# A nanobody against UPF0178 protein IME96_06635

Target, from a Pseudomonadota bacterium: MESSEIGGDAKSQTEAAPRLFIDADGFPNIDLSLEIAKNNHIDVVLVGNYTQNLSRFEGRQGVEIMEVAEGSDAADFSIISAVKKGDMLLTGDIGLASVVLAAGVKVLDSRGNEYRAETIDYRLHKRHEGKKRRRGGGRTKGPRKLTSDDIEKFENKLNRLIDMASPSTSSG

Starting nanobody, numbered sequentially: EVQLVESGGGLVQAGGSLGLSCSASGLTVSTRPMGWYRQAPGKQREFVARINTYGRTYYADTVKGRFTISRDNAKNTVYLQMNSLKPEDTAVYYCSSDSSVFGEYWGQGTLVTVSS

A model of the two together, with the target as the first chain:
């Protein structure tokens, strides 16, 4: 029986070797994310299906490819099953984010915005309101393209998360 | 078939040192993260150390500064050097390989007993 599952929060015991999971479906910064992980010496699990051309990353040091079946939930299920407390996830899927946040996984979107457990319900509500407005003919902000500022924010946030995950190789 | 075989366990006095080895077959230790876990009687298995594919090392707070994980790619072997041993380090030590595609592989374990 896992005696410390809840009350013992084993951050110091279970998060010492973080991995970066990337939900490849619709994530625009895959190559940049892989470069950041490589520069920081962090292993990556790249999750996606056949149609996403993940084979181009085969053999790359530190990159494990988790090929999943096509389908709406295949990648979500595989990520949820594989993540451990202290891992990091890159995804634009707020539904997936809400589930893995409960497991102690840190989650960023492609603009460097961190999903947080205390605000996730509010973000889900705003997404629902946006869909409702579009269907009803109202105006909502359409997707804006990534700016250099968005990319810089993403880089800074991802580097910071990786640094916070394991400073022991630099600080002892 | 993947096999991880630990060796080097034994009885050692508090303050002493012991080196553990994990010989791998069916996988290459340099191409995936490798680690050590331990389990004391009546307790859950706990993380001790990990080395990732880049050679970056991670340690549980309880062993940091005393234990060192390393690997020898030519021998396909992972090591755990344990210094300044304490009675609380008494446990069965397991070598592990964590593959999100192929799941976790575990050795059978080697017993380390640290006496006062």
């Amino acid at each position: 029986m896992e005696s410390s599952e809840i009350g013992g929060d084993a951050k110091s015991q279970t998060e010492a070797a973080p991995r970066l999971f990337i939900d490849a479906d619709g994530f625009p910064n895959i190559d940049l994310s892989l470069e950041i992980a490589k520069n920081n010496h962090i292993d990556v699990v790249l999750v996606g299906n056949y149609t996403q051309n993940l084979s181009r990353f085969e053999g790359r040091q530190g990159v494990e490819i988790m090929e999943v079946a096509e389908g709406s939930d295949a990648a979500d299920f595989s990520i949820i099953s594989a993540v451990k407390k202290g891992d990091m996830l890159l995804t634009g899927d707020i539904g997936l984010a809400s589930v893995v946040l409960a497991a102690g996984v840190k989650v960023l979107d492609s603009r460097g915005n961190e999903y947080r457990a205390e605000t996730i319900d509010y973000r889900l509500h705003k997404r629902h309101e946006g869909k409702k407005r579009r269907r009803g003919g109202g105006r909502t902000k359409g997707p804006r393209k990534l700016t250099s500022d968005d990319i810089e924010k993403f880089e800074n946030k991802l580097n910071r998360l990786i640094d916070m995950a394991s400073p022991s190789t630099s600080s002892g | 078939e993947v096999q991880l075989v630990e060796s080097g366990g034994g009885l050692v006095q508090a303050g002493g040192s012991l080196g553990l080895s994990c010989s791998a077959s069916g996988l290459t230790v340099s191409t995936r993260p490798m680690g050590w876990y331990r389990q004391a009687p009546g307790k859950q298995r706990e993380f001790v150390a990990r080395i990732n594919t880049y050679g970056r090392t991670y340690y549980a707070d309880t062993v940091k500064g005393r234990f060192t994980i390393s690997r020898d790619n030519a021998k396909n072997t992972v090591y755990l050097q344990m210094n300044s041993l304490k009675p609380e380090d008494t446990a069965v030590y397991y070598c592990s390989s964590d593959s999100s595609v192929f799941g976790e592989y575990w050795g059978q374990g080697t017993l380390v007993t640290v006496s006062s």

Every structure and binding effect here was computed, not measured.

## CDR2 and CDR3

The first variant combined Y to E at position 54, T to V at 57 and D to W at 98, and predicted binding fell far below the reference, the best design so far. The binder's Y54 had rested against target K38, H41, I42, Q61 and G62, and its D98 had formed salt bridges with target R19 and K84. Losing either could have mattered, but the variant had no reliable pose to inspect.

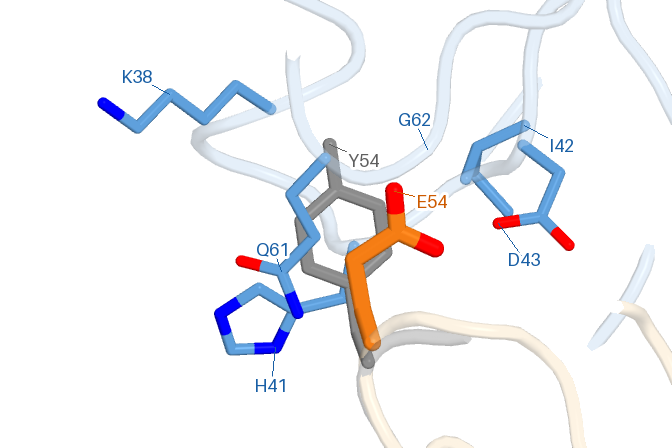
Y to E at position 54, overlaid on the earlier pose near target K38, H41, I42 and Q61, with the old side chain gray, the new orange and target residues blue. Throughout, dashed lines are the polar contacts of just the one model drawn; some don't hold up in repeat predictions, and the text doesn't count them.

Compared with the reference, a binder carrying T to V at position 53, R to K at 56 and V to F at 101 lost predicted affinity. Its placement was uncertain. Valine lacks the hydroxyl that T53 had offered target D43, though no single mutation could be blamed.

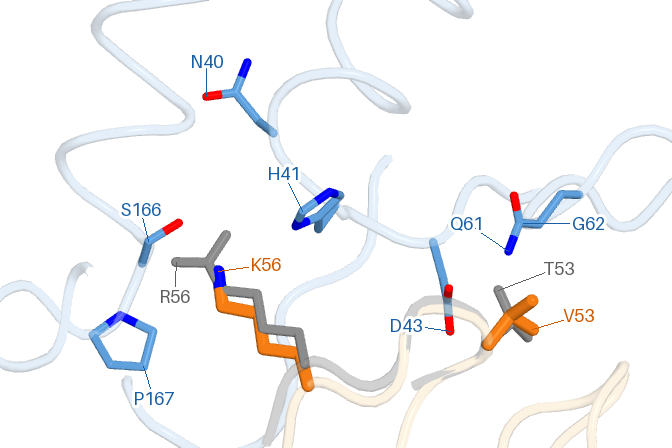
T to V at position 53 and R to K at 56, near target N40, H41 and D43.

When we introduced T to S at position 53, Y to H at 58 and S to A at 99, the modelled complex was weaker. Y58 had leaned on target A17 and P18, and S99 had hydrogen-bonded to target E64, which alanine's side chain cannot do. Again no trustworthy pose emerged, so we kept the starting design.

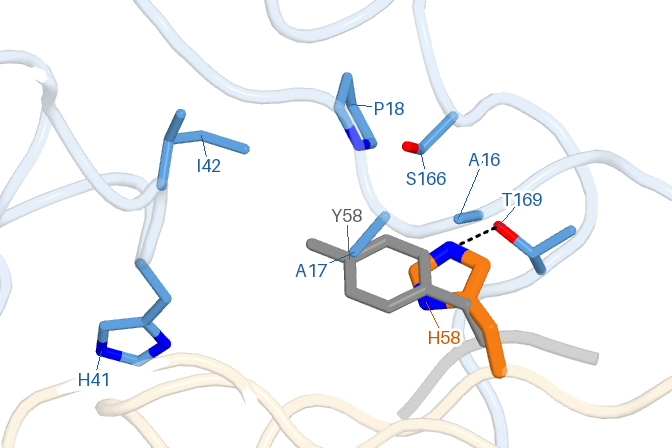
Y to H at position 58, near target A16, A17 and P18.

For S to A at position 100, in CDR3, predicted binding improved greatly. Serine had hydrogen-bonded to target R19 and touched V45. Alanine gave up that bond, packed against both F21 and V45, and kept the backbone hydrogen bond to target E64. A small nonpolar group apparently suited these hydrophobic strand residues better than a hydroxyl. The binder's Y58 also gained contact with target P167, and this variant became the reference.

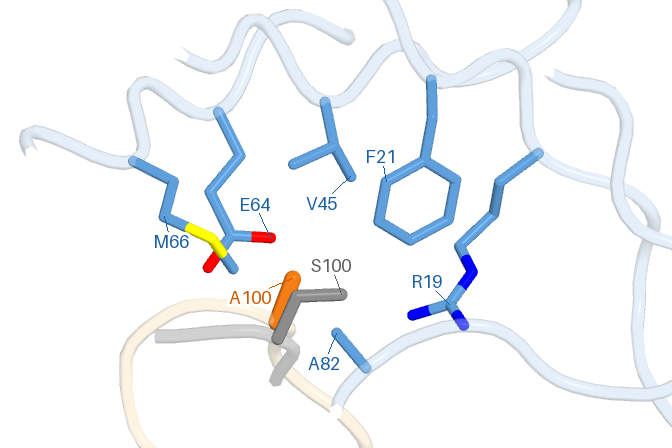
S to A at position 100, near target R19, F21, V45 and E64.

## Around target A17 and the C-terminal tail

Next came P to L at position 33, in CDR1: likely a better binder than the reference. Proline had only grazed target D43, whereas leucine settled against target A17, plausibly adding useful nonpolar contact. The pose shifted and Y58 lost target P167, but we carried L33 forward.

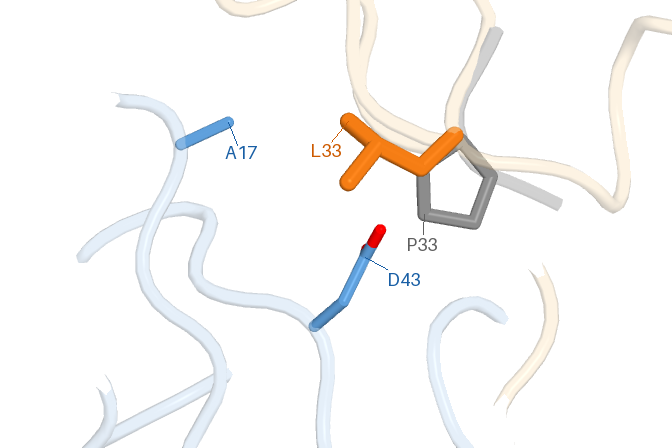
P to L at position 33, near target A17 and D43.

Then Y to W at position 59, in CDR2, kept predicted binding steady. Tyrosine had made no lasting contact, and tryptophan merely brushed T169 and S170 in the target's tail, presumably too lightly to matter. We kept Y59.

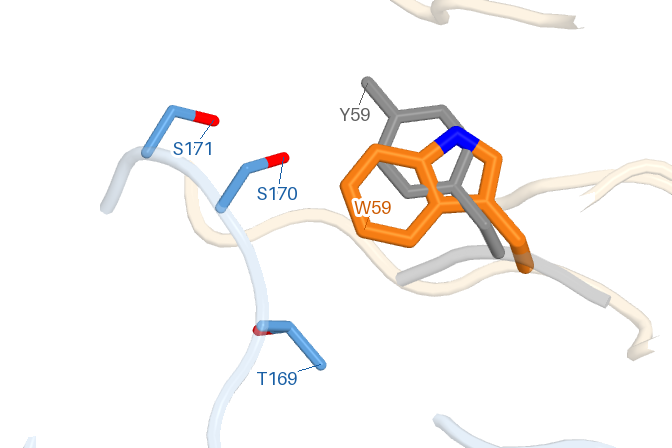
Y to W at position 59, near target T169, S170 and S171.

In the model, R to H at position 50 seemed to hurt binding badly. Arginine had lain against target A17, despite the like charge of target K84 nearby. The shorter histidine may have lacked the reach, but without a dependable pose that remained a guess.

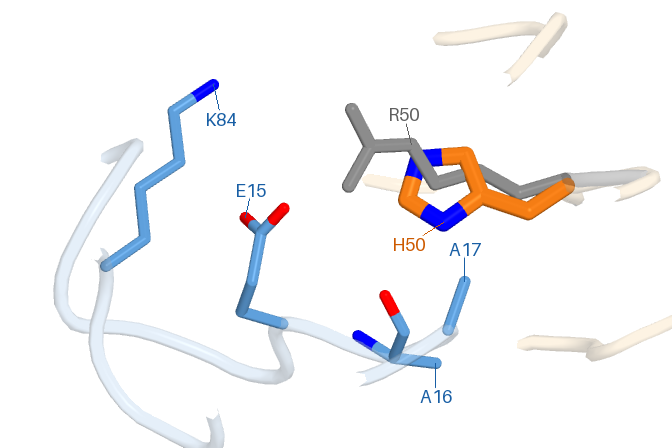
R to H at position 50, overlaid on the earlier pose near target A16, A17 and K84.

Against the reference, R to M at position 56 showed essentially no change in predicted affinity. Methionine lost arginine's hydrogen bond to the backbone of target N40 but still lay against H41, suggesting that the bond was dispensable. R56 stayed.

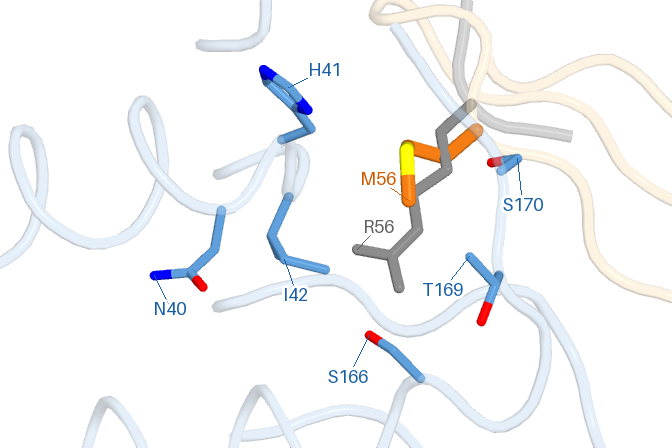
R to M at position 56, near target N40 and H41.

## Across the three binder loops

When L to N at position 33, R to G at 50 and S to A at 99 were combined, the predicted complex was much weaker. Both side-chain contacts with target A17 disappeared, as did the hydrogen bond from S99 to target E64. The binder shifted, with N33 against target F77, and G50 and A99 just skimming target F77 and S81, respectively.

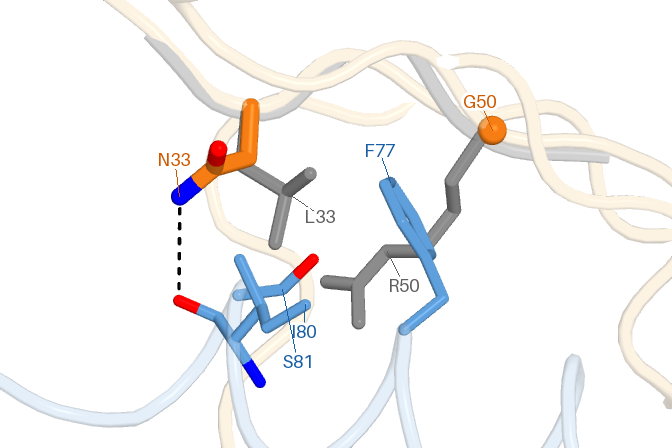
L to N at position 33 and R to G at 50, with the old binder overlaid on the new pose near target F77, I80 and S81.

With L to E at position 33, Y to F at 54 and V to F at 101, modelled binding deteriorated sharply. The binder docked differently, with its loops roughly trading places. F54 took over target E64 and M66, formerly V101's partners, while F101 moved to target A17, P18 and I42. E33 left target A17 and scarcely reached E64. We could not tell which mutation drove this.

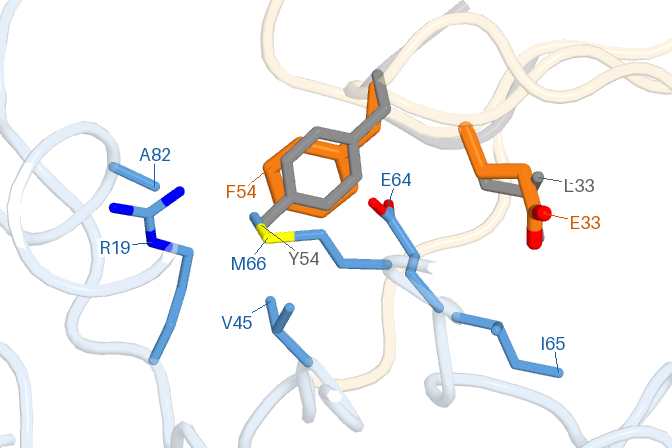
L to E at position 33 and Y to F at 54, with the old binder overlaid on the new pose near target V45, E64 and M66.

Then came T to M at position 53, Y to W at 54 and D to E at 98: a predicted improvement on the reference. M53 lost threonine's side-chain hydrogen bond to target D43 but kept the backbone one, and extended its packing to G62 and E64. W54 covered tyrosine's patch plus target D43, hydrogen-bonding to the backbone of I42 instead of Q61.

E98 kept the salt bridge to target K84 but lost R19, and the binder's R50 no longer sat near K84's like charge. Broader packing may have helped, though the mutations were not tested separately. All three entered the reference.

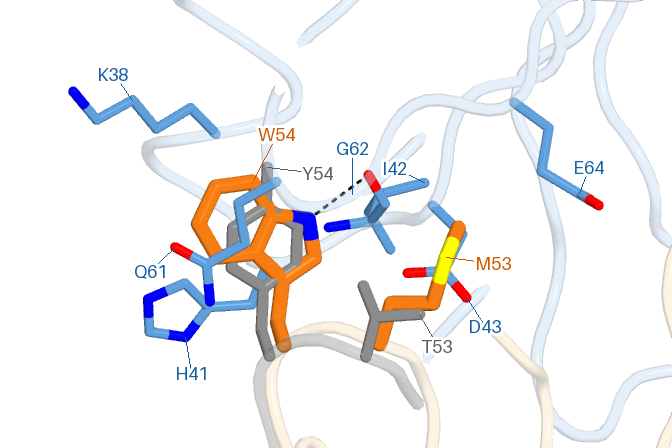
T to M at position 53 and Y to W at 54, near target H41, I42, D43, G62 and E64.

From there, M to R at position 53, W to Q at 54 and S to R at 99 lowered predicted binding steeply. Arginines might seem natural partners for target D43 and E64, yet no convincing pose formed. Their bulk or the missing aromatic ring could have been responsible.

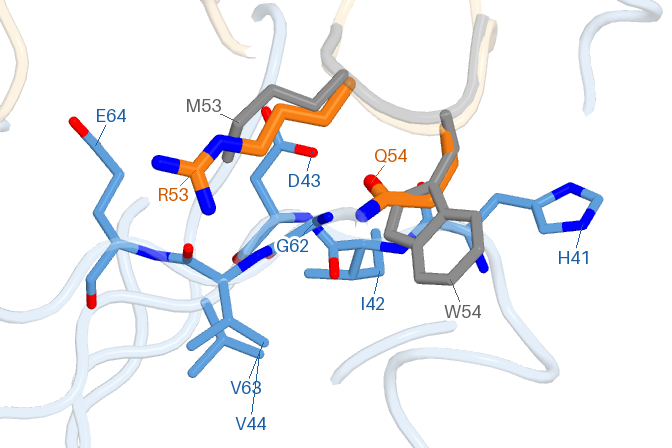
M to R at position 53 and W to Q at 54, overlaid on the earlier pose near target H41, D43 and E64.

## Along the target's H41 loop and neighbouring strands

On its own, R to K at position 56 seemed not to matter for predicted binding. Lysine dropped the hydrogen bonds to the backbones of target N40 and S166 but, like methionine, stayed against H41. A long side chain there appeared sufficient, and we retained arginine.

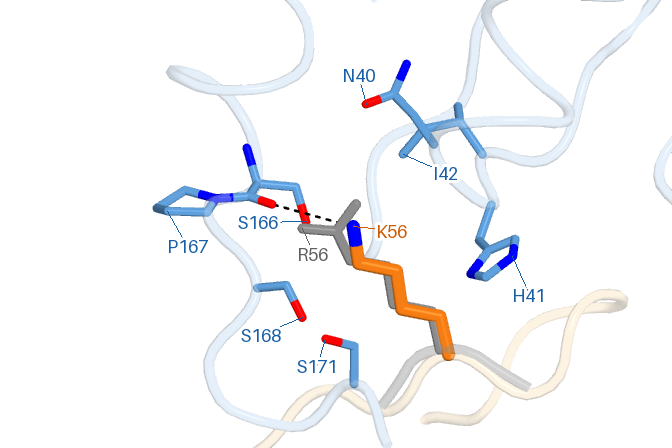
R to K at position 56, near target N40, H41 and S166.

Relative to the reference, L to W at position 33 showed a large loss of predicted affinity. Tryptophan kept target A17, added R19 and D43, and hydrogen-bonded to D43, while the binder's E98 regained its salt bridge to target R19. Those gains did not explain the loss, but the pose shifted, perhaps because the ring was too bulky.

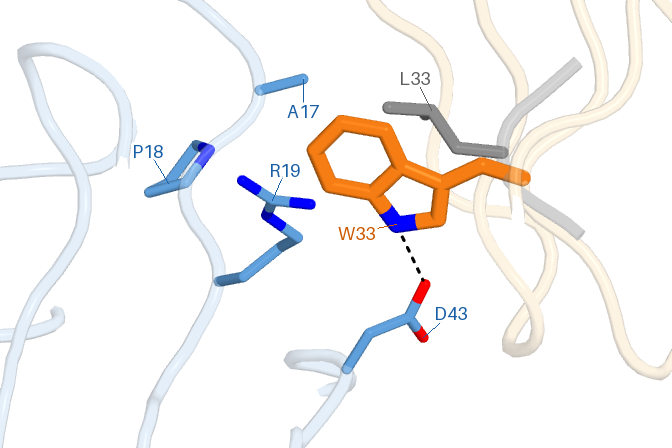
L to W at position 33, near target A17, R19 and D43.

When S to N at position 99 was introduced, the computed complex was far weaker. Asparagine still hydrogen-bonded to target E64 and now also pressed against it. The contacts showed no obvious defect, although the larger amide may have fitted poorly.

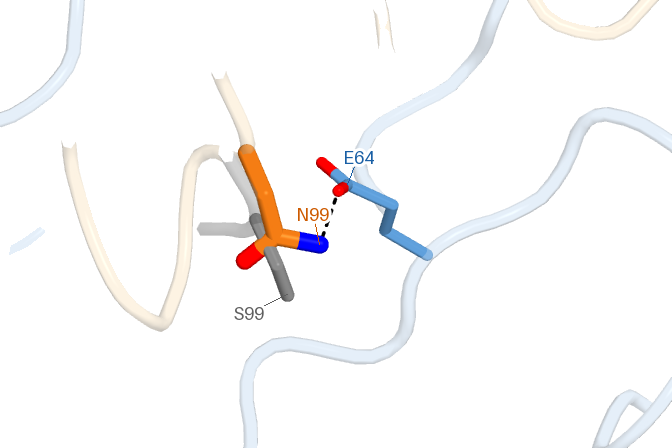
S to N at position 99, near target E64.

For M to N at position 53, predicted binding deteriorated. Asparagine kept the backbone hydrogen bond to target D43 and added a bond to the backbone of G62, but the pose shifted and packing against D43 and E64 was lost. The new bond apparently could not replace methionine's wider coverage.

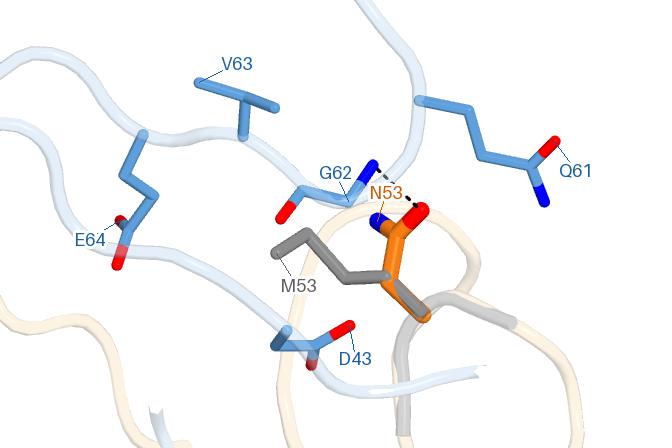
M to N at position 53, near target D43, G62 and E64.

## The whole interface

The best design carried L33, M53, W54, E98 and A100. Its interface was confidently modelled, and it was predicted to bind far better than the start.

Its sequence: EVQLVESGGGLVQAGGSLGLSCSASGLTVSTRLMGWYRQAPGKQREFVARINMWGRTYYADTVKGRFTISRDNAKNTVYLQMNSLKPEDTAVYYCSSESAVFGEYWGQGTLVTVSS

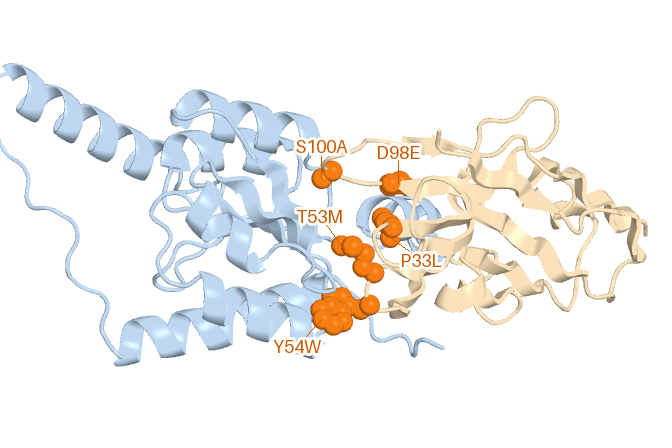
The final complex, with the target pale blue, the binder pale orange and side chains that differ from the start as orange spheres.

The predictions favored a small nonpolar residue at binder position 100, against target F21 and V45, and a medium-sized hydrophobic one at 33, against target A17. They favored keeping R50, also against target A17, and a small hydroxyl at 99 for target E64. As a set, they preferred a long nonpolar side chain at 53 and a large aromatic at 54, covering the target's H41 to D43 and Q61 to E64 stretches, with an acid at 98 facing target K84. Binder positions 56 and 59 tolerated the substitutions tried alone.

The models argued against tryptophan at 33, histidine at 50 and asparagine at 53 or 99. On this target, extra contacts and hydrogen bonds did not reliably improve predicted binding, and the size and fit of each side chain seemed to matter more.